Client: Which surface of the target does this binder cover?

Consultant: It lies across a patch of prolines, an exposed strand tyrosine and a loop isoleucine, with basic residues at one edge and an acidic loop at the other. The target is the molybdopterin synthase sulfur carrier subunit from Acidobacteriota. All structures and outcomes here are computed predictions, none confirmed by experiment.

Client: The target sequence is: MLMRIKIPPPLRKFTGGLETVEVSAGNLNELFEALEGQFSGIKEGLANPDGTPKRFINIYVNDEDIRFLGGAGYAFREGDEILLIPAIAGGSGPSTALPSTSLRDGERSRTVRACGGPPARVRLL

The starting design, a 92-residue minibinder, is: QHISEKDMRRLVKAAKEILDNENSKDAKERMFKLFRKIVRDMLTEELNDKFESIYELASVKYRRALRRGKSKSEARRIFRETFKEQLRKLMQ

The two are predicted to dock like this:
């Protein structure tokens, strides 16, 4: 699957300054391998030795957090746009702690459902 | 260290202008120039890279909101809240 990858600013030294690159991969692990094959040294900034992504790297596929698309099990599609965004300051990554002030009543029931689509309440983290 | 509310408002406005001008390169350059003026002697490559990542994150959440059917007004609010939150953390 041919895809466009937006490289996080700190890693652009490995791509010679390119902000966006194209690679062919079927899944996240293949993506990291393909990037390393083109840009020596870049994988260490993106993935752990076991092939899992670094905790401080957020991965978006067409603006959706890959964790809500199946994580490492997500199968890339032709033309997918991948954004690799490092965590900027503490607390910007996914949290295992639920907010104690959960917003159960924060959004009134006035939310209008999209006609013809499934409920789109899936939250990206 | 601390970003003033005036400077926060100026940066938020500059970032939103990028959204309003189809992500124009000129609008983006104006935002970065403003950021560099605000931080002056504290500017580092790392700080600049993190600022760019804040803009990218806010943009992702903006576009996701639109794809999920939220109004443009709500998507812009999400962008502003994300941008402000992350920028405050960066500047502390």
């Amino acid at each position: 699957m041919l895809m466009r990858i937006k490289i996080p600013p700190p890693l652009r030294k490995f791509t010679g300054g390119l902000e966006t690159v194209e690679v062919s991969a079927g899944n996240l692990n293949e993506l990291f391998e393909a990037l390393e094959g083109q840009f020596s040294g870049i994988k260490e900034g993106l993935a752990n030795p076991d092939g899992t992504p670094k905790r401080f790297i957020n991965i978006y596929v067409n603006d959706e957090d890959i964790r809500f698309l199946g994580g490492a099990g997500y199968a890339f599609r032709e033309g997918d746009e991948i954004l690799l965004i490092p965590a900027i300051a503490g607390g910007s990554g996914p949290s295992t702690a639920l907010p104690s002030t959960s917003l159960r009543d924060g959004e009134r029931s006035r939310t209008v459902r999209a006609c013809g689509g499934p409920p789109a309440r899936v939250r990206l983290l | 260290q601390h970003i003033s509310e005036k400077d926060m408002r100026r940066l938020v406005k500059a970032a939103k202008e990028i959204l309003d001008n189809e992500n124009s390169k000129d609008a983006k350059e104006r935002m970065f120039k403003l950021f560099r003026k605000i931080v002056r002697d504290m500017l580092t490559e790392e700080l600049n890279d993190k600022f760019e990542s804040i803009y990218e994150l806010a943009s992702v959440k903006y576009r996701r909101a639109l794809r999920r059917g939220k109004s443009k007004s709500e998507a812009r609010r999400i962008f502003r809240e994300t941008f402000k939150e992350q920028l405050r953390k960066l500047m502390q």

How do they meet?

Consultant: Mainly through the binder's helix 3. Its early turns cover target Pro9, Pro10 and Ile88, while its Glu52 and Glu56 form salt bridges with target Arg12 and Lys6. Binder Leu57 and Val60 rest against target Tyr60, and binder Arg63 and Arg67 pair with target Asp63. Each mutant is compared with the working design, meaning the best so far.

Client: What do Lys50→Gln, Ile54→Arg and Leu57→Arg do in helix 3?

Consultant: The modelled interface deteriorates sharply. Binder Ile54 and Leu57 normally cover target Ile88 and Tyr60, and binder Lys50 grazes that same isoleucine. The mutant has no reliable placement. Putting two charges onto largely nonpolar surface is a plausible cause, though the mutations cannot be separated.

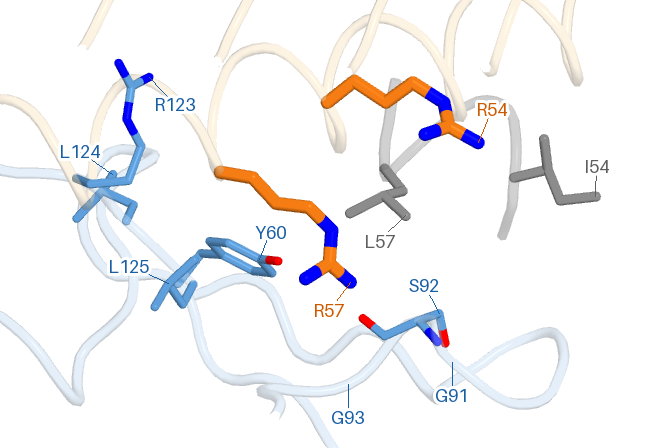
Leu57→Arg and Ile54→Arg are overlaid on the earlier pose near target Tyr60, with old side chains gray, new ones orange and target residues blue. Each close-up shows one of several predicted models, with close polar atoms joined by dashes; the text follows the consensus of the predictions, so the two can differ.

Client: And Leu57→Ala, Ala58→Ser and Arg64→His, along the same helix?

Consultant: Predicted binding is essentially unchanged, so the working design stays. Binder Ala57 gives up target Tyr60 and only brushes Ile85, while binder Ser58 makes no lasting contact. In a shifted pose, binder His64 adds a hydrogen bond to target Glu64, and binder Lys50 settles against target Ile88. Gains and losses may cancel.

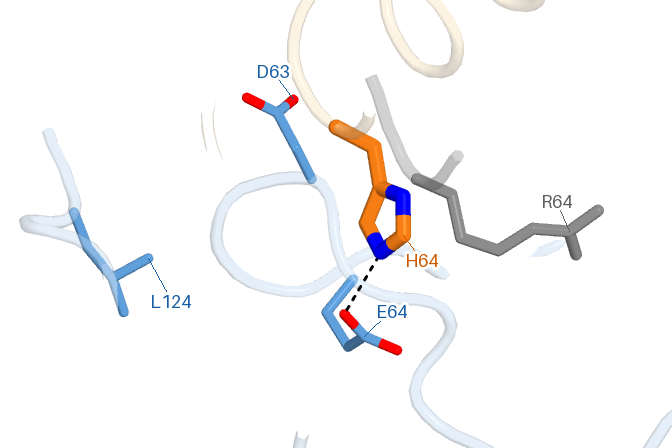
Arg64→His appears beside target Asp63 and Glu64.

Client: How about Glu52→Tyr with Arg64→Met?

Consultant: That is a predicted loss. Binder Tyr52 still touches target Pro9 but cannot keep the salt bridge to Arg12, and binder Met64 leaves target Glu64 for Tyr60. Added contacts with target Ile85 and Ile88 apparently fail to make up for poorer charge matching at both edges.

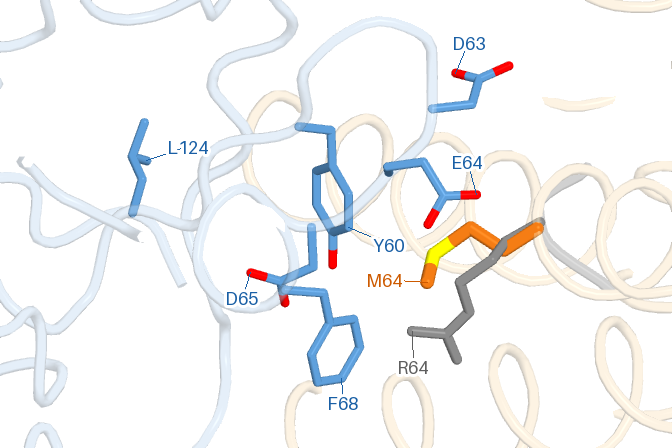
Arg64→Met is shown with target Tyr60, Asp63 and Glu64.

Client: What follows from Met42→Val in a loop, with Arg64→His and Arg68→His in helix 3?

Consultant: Predicted binding is greatly reduced. The pose moves, and both histidines hydrogen-bond to target Glu64, which the arginines only touch. Binder position 42 has no regular target contact either way. These contacts do not explain the loss.

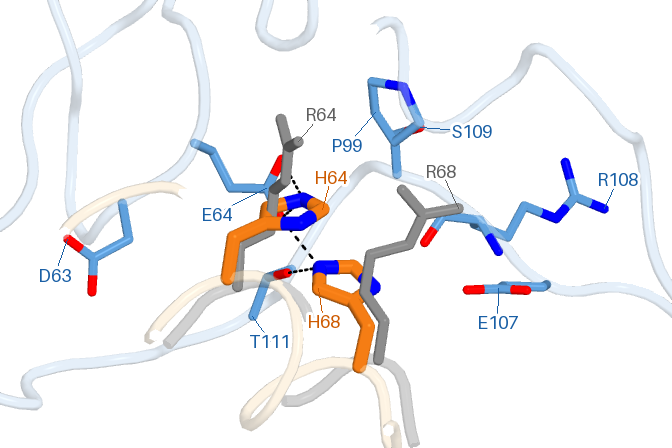
Arg68→His and Arg64→His appear near target Asp63 and Glu64, with the old binder overlaid on the new pose.

Client: What about Ala14→Val, Lys50→Asp and Met91→Gln, in helices 1, 3 and 4?

Consultant: The predicted effect is negative. The binder shifts, and its Asp50 lies against target Ile88, which the lysine only grazes. The other two positions stay off the interface. They could affect the binder's own fold, but no cause is evident.

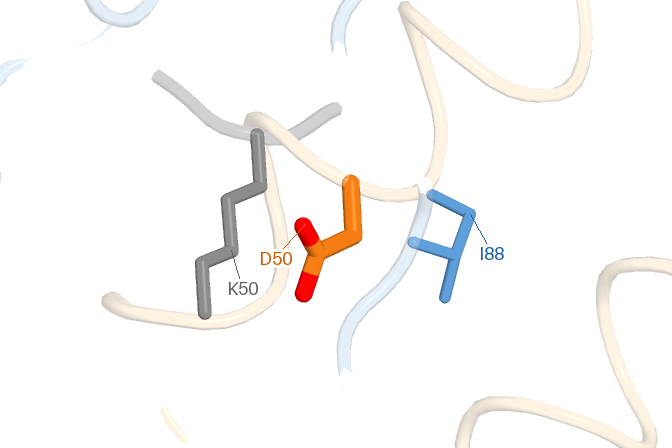
Lys50→Asp is drawn beside target Ile88.

Client: Suppose helix 3 takes Ser53→Asp, Ala58→Ser and Arg64→His.

Consultant: The modelled interface improves, and this becomes the working design. Binder Asp53 keeps the serine's contact with target Ile88 and adds Pro86. Binder His64 touches target Asp63 and hydrogen-bonds to Glu64, while binder Ser58 has no partner. The new pose also lets binder Arg67 hydrogen-bond to the backbone of target Asn62. The earlier mutant with Ser58 and His64 makes no headway, so adding Asp53, keeping Leu57, or both may matter.

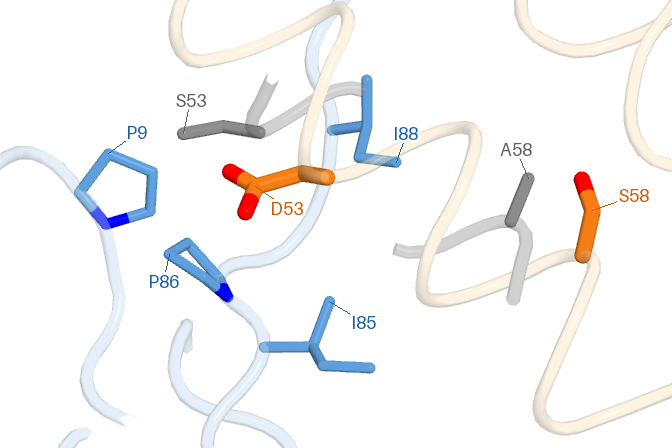
Ser53→Asp and Ala58→Ser are shown with target Pro9, Ile85, Pro86 and Ile88.

Client: How does it respond to Asn23→Asp, Asp53→Asn and Arg68→Pro?

Consultant: With a large predicted loss, and no dependable pose. Binder position 53 loses its charge where it meets target Pro86 and Ile88. Neither Asn23, in a binder loop, nor Arg68 holds the target, but proline lacks a backbone amide hydrogen and could disrupt helix 3.

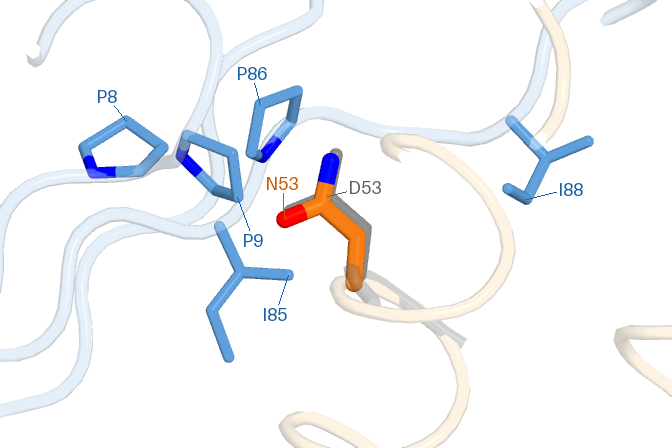
Asp53→Asn appears among target Pro9, Pro86 and Ile88.

Client: And Asn23→Glu with Glu52→Gln?

Consultant: Predicted binding falls steeply, and the complex cannot be placed with confidence. Binder Glu52 ordinarily touches target Pro9 and pairs with Arg12. Glutamine has a similar shape without the charge, so a lost salt bridge is a reasonable suspect, although the loop mutation away from the target may contribute.

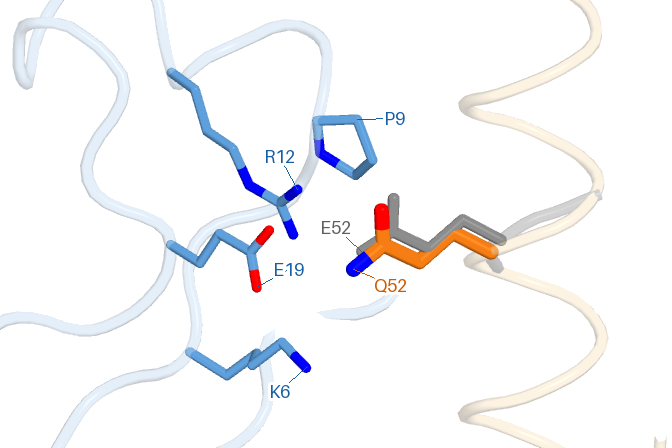
Glu52→Gln is overlaid on the earlier pose near target Pro9, Arg12 and Glu19.

Client: What happens with Asp49→Trp and Arg67→Ile, toward opposite ends of helix 3?

Consultant: The predicted effect is strongly negative, leaving no trustworthy pose. Binder Asp49 normally rests on target Pro9, where tryptophan adds considerable bulk. Isoleucine can replace neither binder Arg67's salt bridge to target Asp63 nor its hydrogen bond to target Asn62. Either end could be responsible.

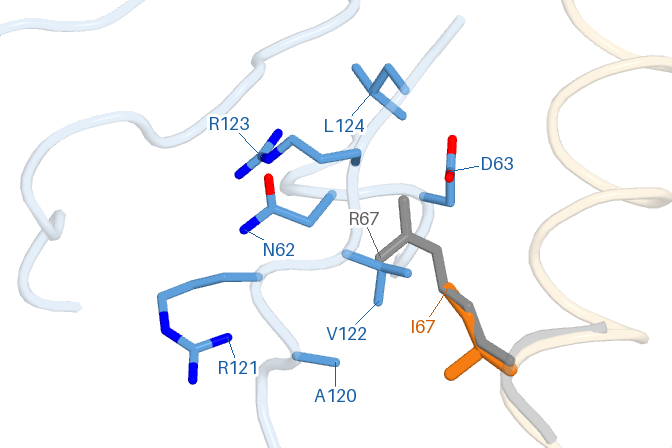
Arg67→Ile is overlaid on the earlier pose beside target Asn62, Asp63 and Val122.

Client: Take Glu17→Asp in helix 1, Ile54→Val in helix 3 and Lys89→Ile in helix 4.

Consultant: They give a predicted gain, and all three are carried forward. Binder Val54 keeps the contact with target Ile88, and binder Asp17 stays clear of the interface. Unlike the lysine, binder Ile89 meets target Ala89, and the shifted pose brings binder Leu90 onto target Ile88. Helix 4 seems to extend the nonpolar cover of this loop, though no single mutation can be credited.

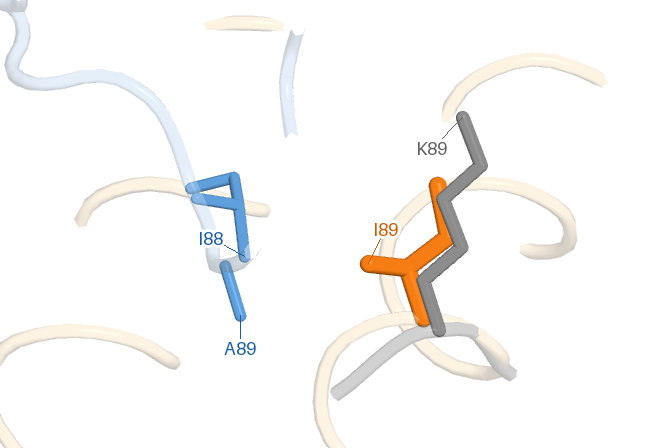
Lys89→Ile appears by target Ile88 and Ala89, with the old binder overlaid on the new pose.

Client: What of Lys13→Arg and Asn21→Lys, both in helix 1?

Consultant: The predicted effect is about neutral, and neither is kept. The pose moves, but neither position consistently touches the target before or after.

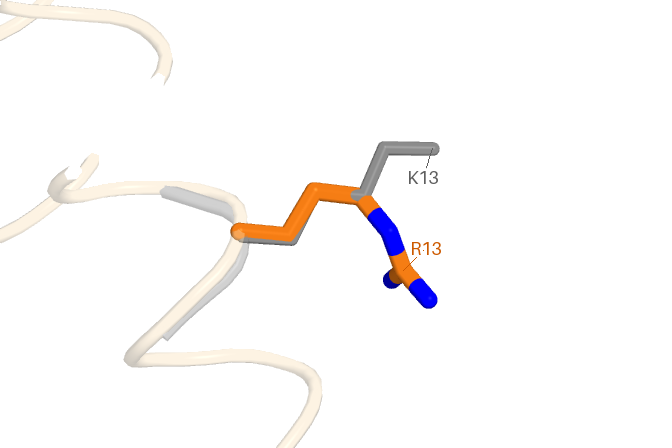
Lys13→Arg is shown with the old binder overlaid on the new pose and no target residue nearby.

Client: And Asn23→Gly and Leu43→Trp in loops, with Arg80→Lys in helix 4?

Consultant: Predicted binding stays much the same, so the working design stands. Despite a shift in pose, all three positions remain off the interface, and even the large tryptophan finds no partner on the target.

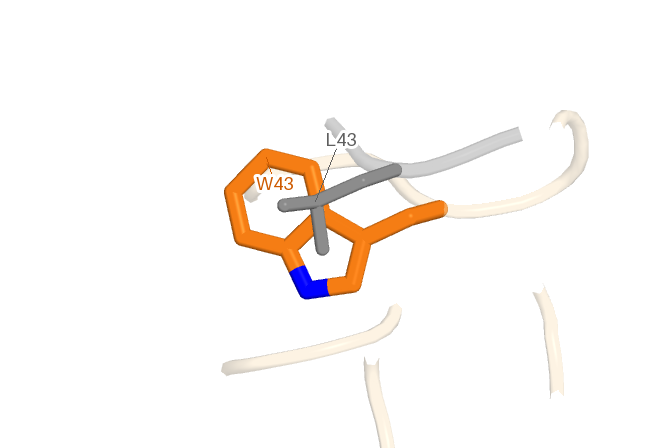
Leu43→Trp is shown with no target residue close enough to draw.

Client: How do Leu57→Gln and Lys61→Ser fare in helix 3?

Consultant: The modelled interface deteriorates severely, with no convincing placement. Binder Leu57 normally lies against target Tyr60, which binder Lys61 also skims. A polar amide and a short serine probably cover that aromatic ring poorly. The earlier mutant containing Ala57 holds level, so losing leucine's bulk is unlikely to be the whole explanation.

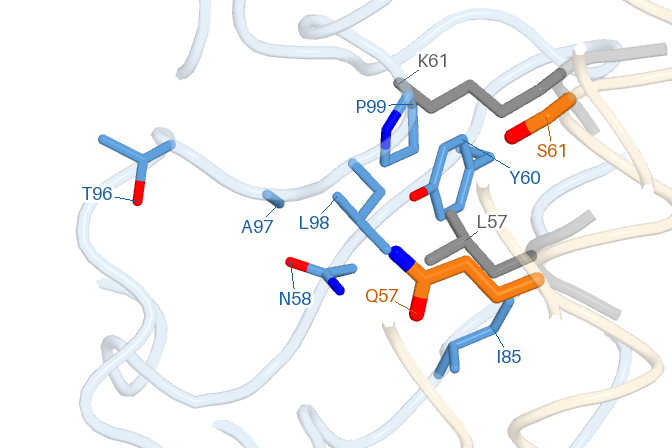
Leu57→Gln and Lys61→Ser appear near target Asn58, Tyr60 and Ile85.

Client: What comes of Asp53→Asn, Leu57→Tyr and Leu90→Val?

Consultant: A large predicted loss. In the altered pose, binder Asn53 retains target Pro86 and Ile88 but loses Ile85. Binder Tyr57 still meets target Tyr60, while the shorter binder Val90 scarcely reaches target Ile88. Thinner packing around the target's isoleucines may be the cause. Both mutants containing Asn53 do badly, though neither isolates it.

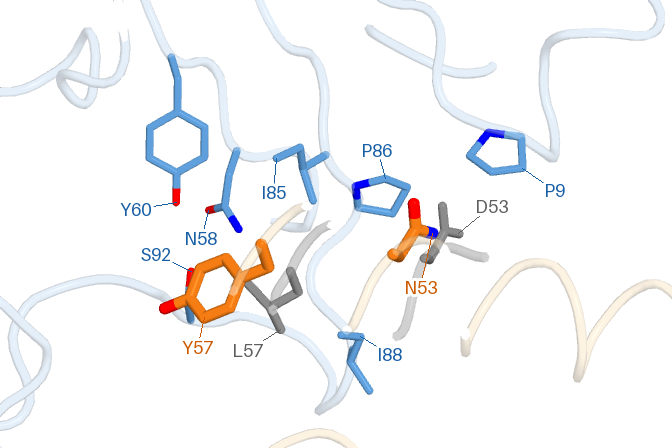
Asp53→Asn and Leu57→Tyr are drawn with target Tyr60, Ile85, Pro86 and Ile88.

Client: Consider Glu52→Gln and Asp53→Trp, with Ile78→Tyr in helix 4.

Consultant: Predicted binding is much reduced. Binder Gln52 loses the salt bridge to target Arg12 and hardly touches Pro9. Binder Trp53 spreads over target Pro8, Pro9, Pro10 and Pro86 but leaves Ile85 and Ile88, and binder Tyr78 makes no regular contact. Some packing at target Asn62 and Asp63 also disappears, suggesting that changes at one end of the helix can unseat the other.

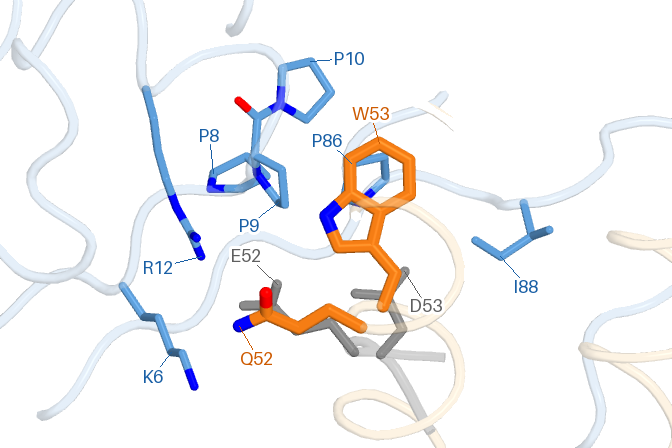
Asp53→Trp and Glu52→Gln appear with target Pro8, Pro9, Pro10, Arg12 and Pro86.

Client: What about Glu22→Gly in a loop and Tyr62→Gly in helix 3?

Consultant: Predicted binding is improved, and both enter the working design. Neither position holds the target before or after. However, the pose changes so that the target's terminal Leu125 lies against binder Leu19 and Leu66, with its backbone hydrogen-bonded to binder Arg76. Removing the tyrosine may make room for the target's tail, but that is an inference, and the two mutations are not separated.

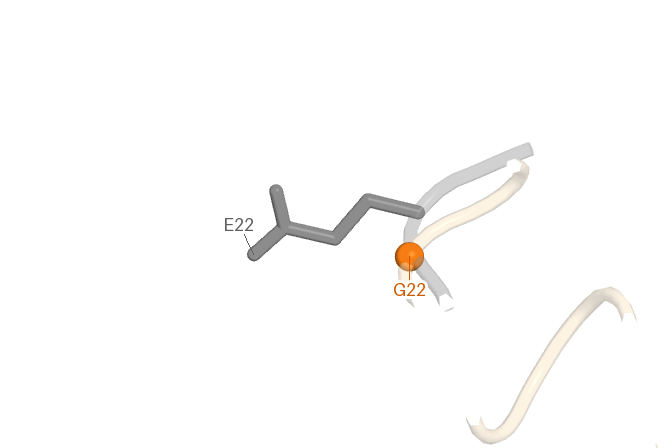
Glu22→Gly is shown with the old binder overlaid on the new pose and no target residue in range.

Client: And Asp49→Asn, Leu57→Glu and Leu66→Asn, all in helix 3?

Consultant: The predicted loss is large, and no reliable pose emerges. In the working design, binder Asp49 covers target Pro9 and Pro10, binder Leu57 covers target Tyr60, and binder Leu66 meets target Arg123 and Leu125. Making both leucines polar plausibly spoils two separate packing sites.

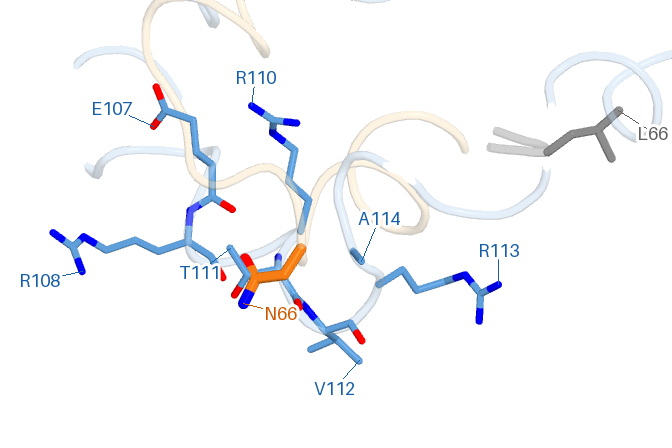
Leu66→Asn is overlaid on the earlier pose near target Arg110, Thr111, Val112 and Arg113.

Client: What do Asp53→Glu and Leu66→Ile do?

Consultant: The modelled interface deteriorates greatly. As the pose shifts, the longer binder Glu53 keeps target Pro86 but trades Ile85 and Ile88 for Pro9. Binder Ile66, branched nearer the backbone than leucine, loses target Arg123 and only grazes Leu125. Charge and nonpolar character are preserved, so shape seems to matter at one or both sites.

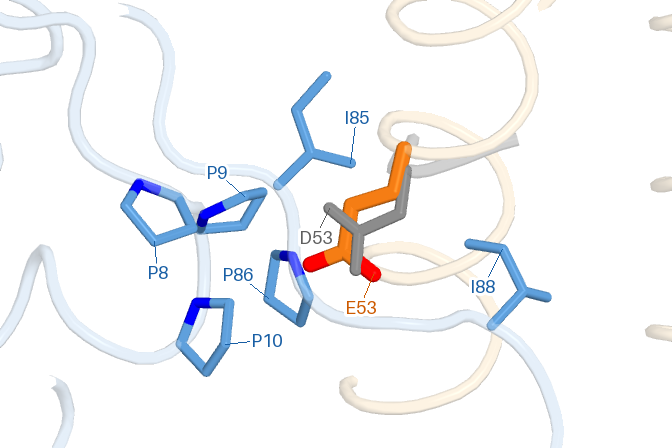
Asp53→Glu is shown among target Pro9, Ile85, Pro86 and Ile88.

Client: How about Asp49→Phe, Val60→Ala and Arg63→Thr?

Consultant: The predicted effect is heavily negative. Binder Phe49 still covers target Pro9 and Pro10. Binder Ala60 keeps target Tyr60 but loses Asp63, and binder Thr63 touches that aspartate without a salt bridge and no longer reaches target Arg123. Binder Leu57 also slips off target Tyr60. The shorter side chains may leave the middle of the helix poorly supported.

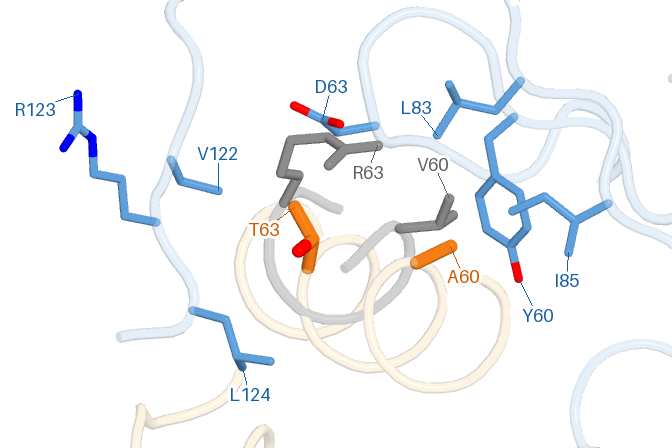
Arg63→Thr and Val60→Ala appear with target Tyr60, Asp63 and Arg123.

Client: Which design comes out best overall?

Consultant: The one carrying Glu17→Asp, Glu22→Gly, Ser53→Asp, Ile54→Val, Ala58→Ser, Tyr62→Gly, Arg64→His and Lys89→Ile. Its predicted binding is far better than the starting design's, and its interface is modelled with confidence.

Its sequence is: QHISEKDMRRLVKAAKDILDNGNSKDAKERMFKLFRKIVRDMLTEELNDKFEDVYELSSVKGRHALRRGKSKSEARRIFRETFKEQLRILMQ

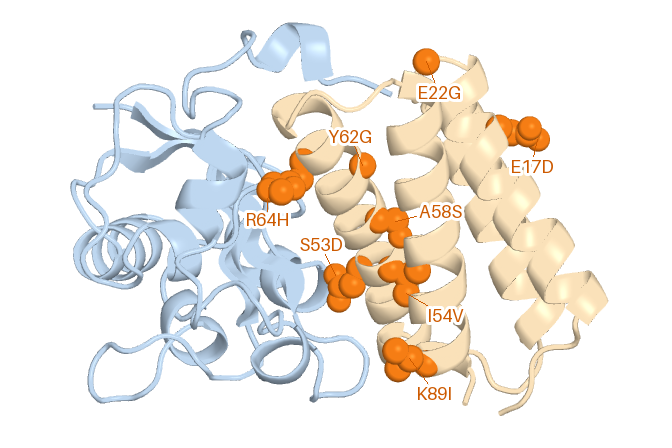
The whole final complex shows the target in pale blue and the binder in pale orange, with side chains that differ from the start as orange spheres.

Client: So what does this target want from a binder?

Consultant: The predictions favor a helix with a nonpolar middle and charges matched to each edge. At one end, binder Glu52 and Glu56 pair with target Arg12 and Lys6, binder Asp49 covers target Pro9 and Pro10, and a compact binder Asp53 fits against target Ile85, Pro86 and Ile88. In the middle, binder Leu57 and Val60 cover target Tyr60. At the other end, binder Arg63 and Arg67 pair with target Asp63, and binder His64 hydrogen-bonds to target Glu64.

They also favor nonpolar support around that helix: binder Val54, Ile89 and Leu90 at target Ile88 and Ala89, and binder Leu19 and Leu66 at target Leu125, whose backbone meets binder Arg76.

Because the mutations come in groups, warnings about single positions are tentative. On the binder, the predictions argue against removing the charges at 52, 63 or 67, replacing Asp53 with asparagine or something larger, putting charged or polar residues at 57, and shortening or reshaping the leucines at 66 and 90.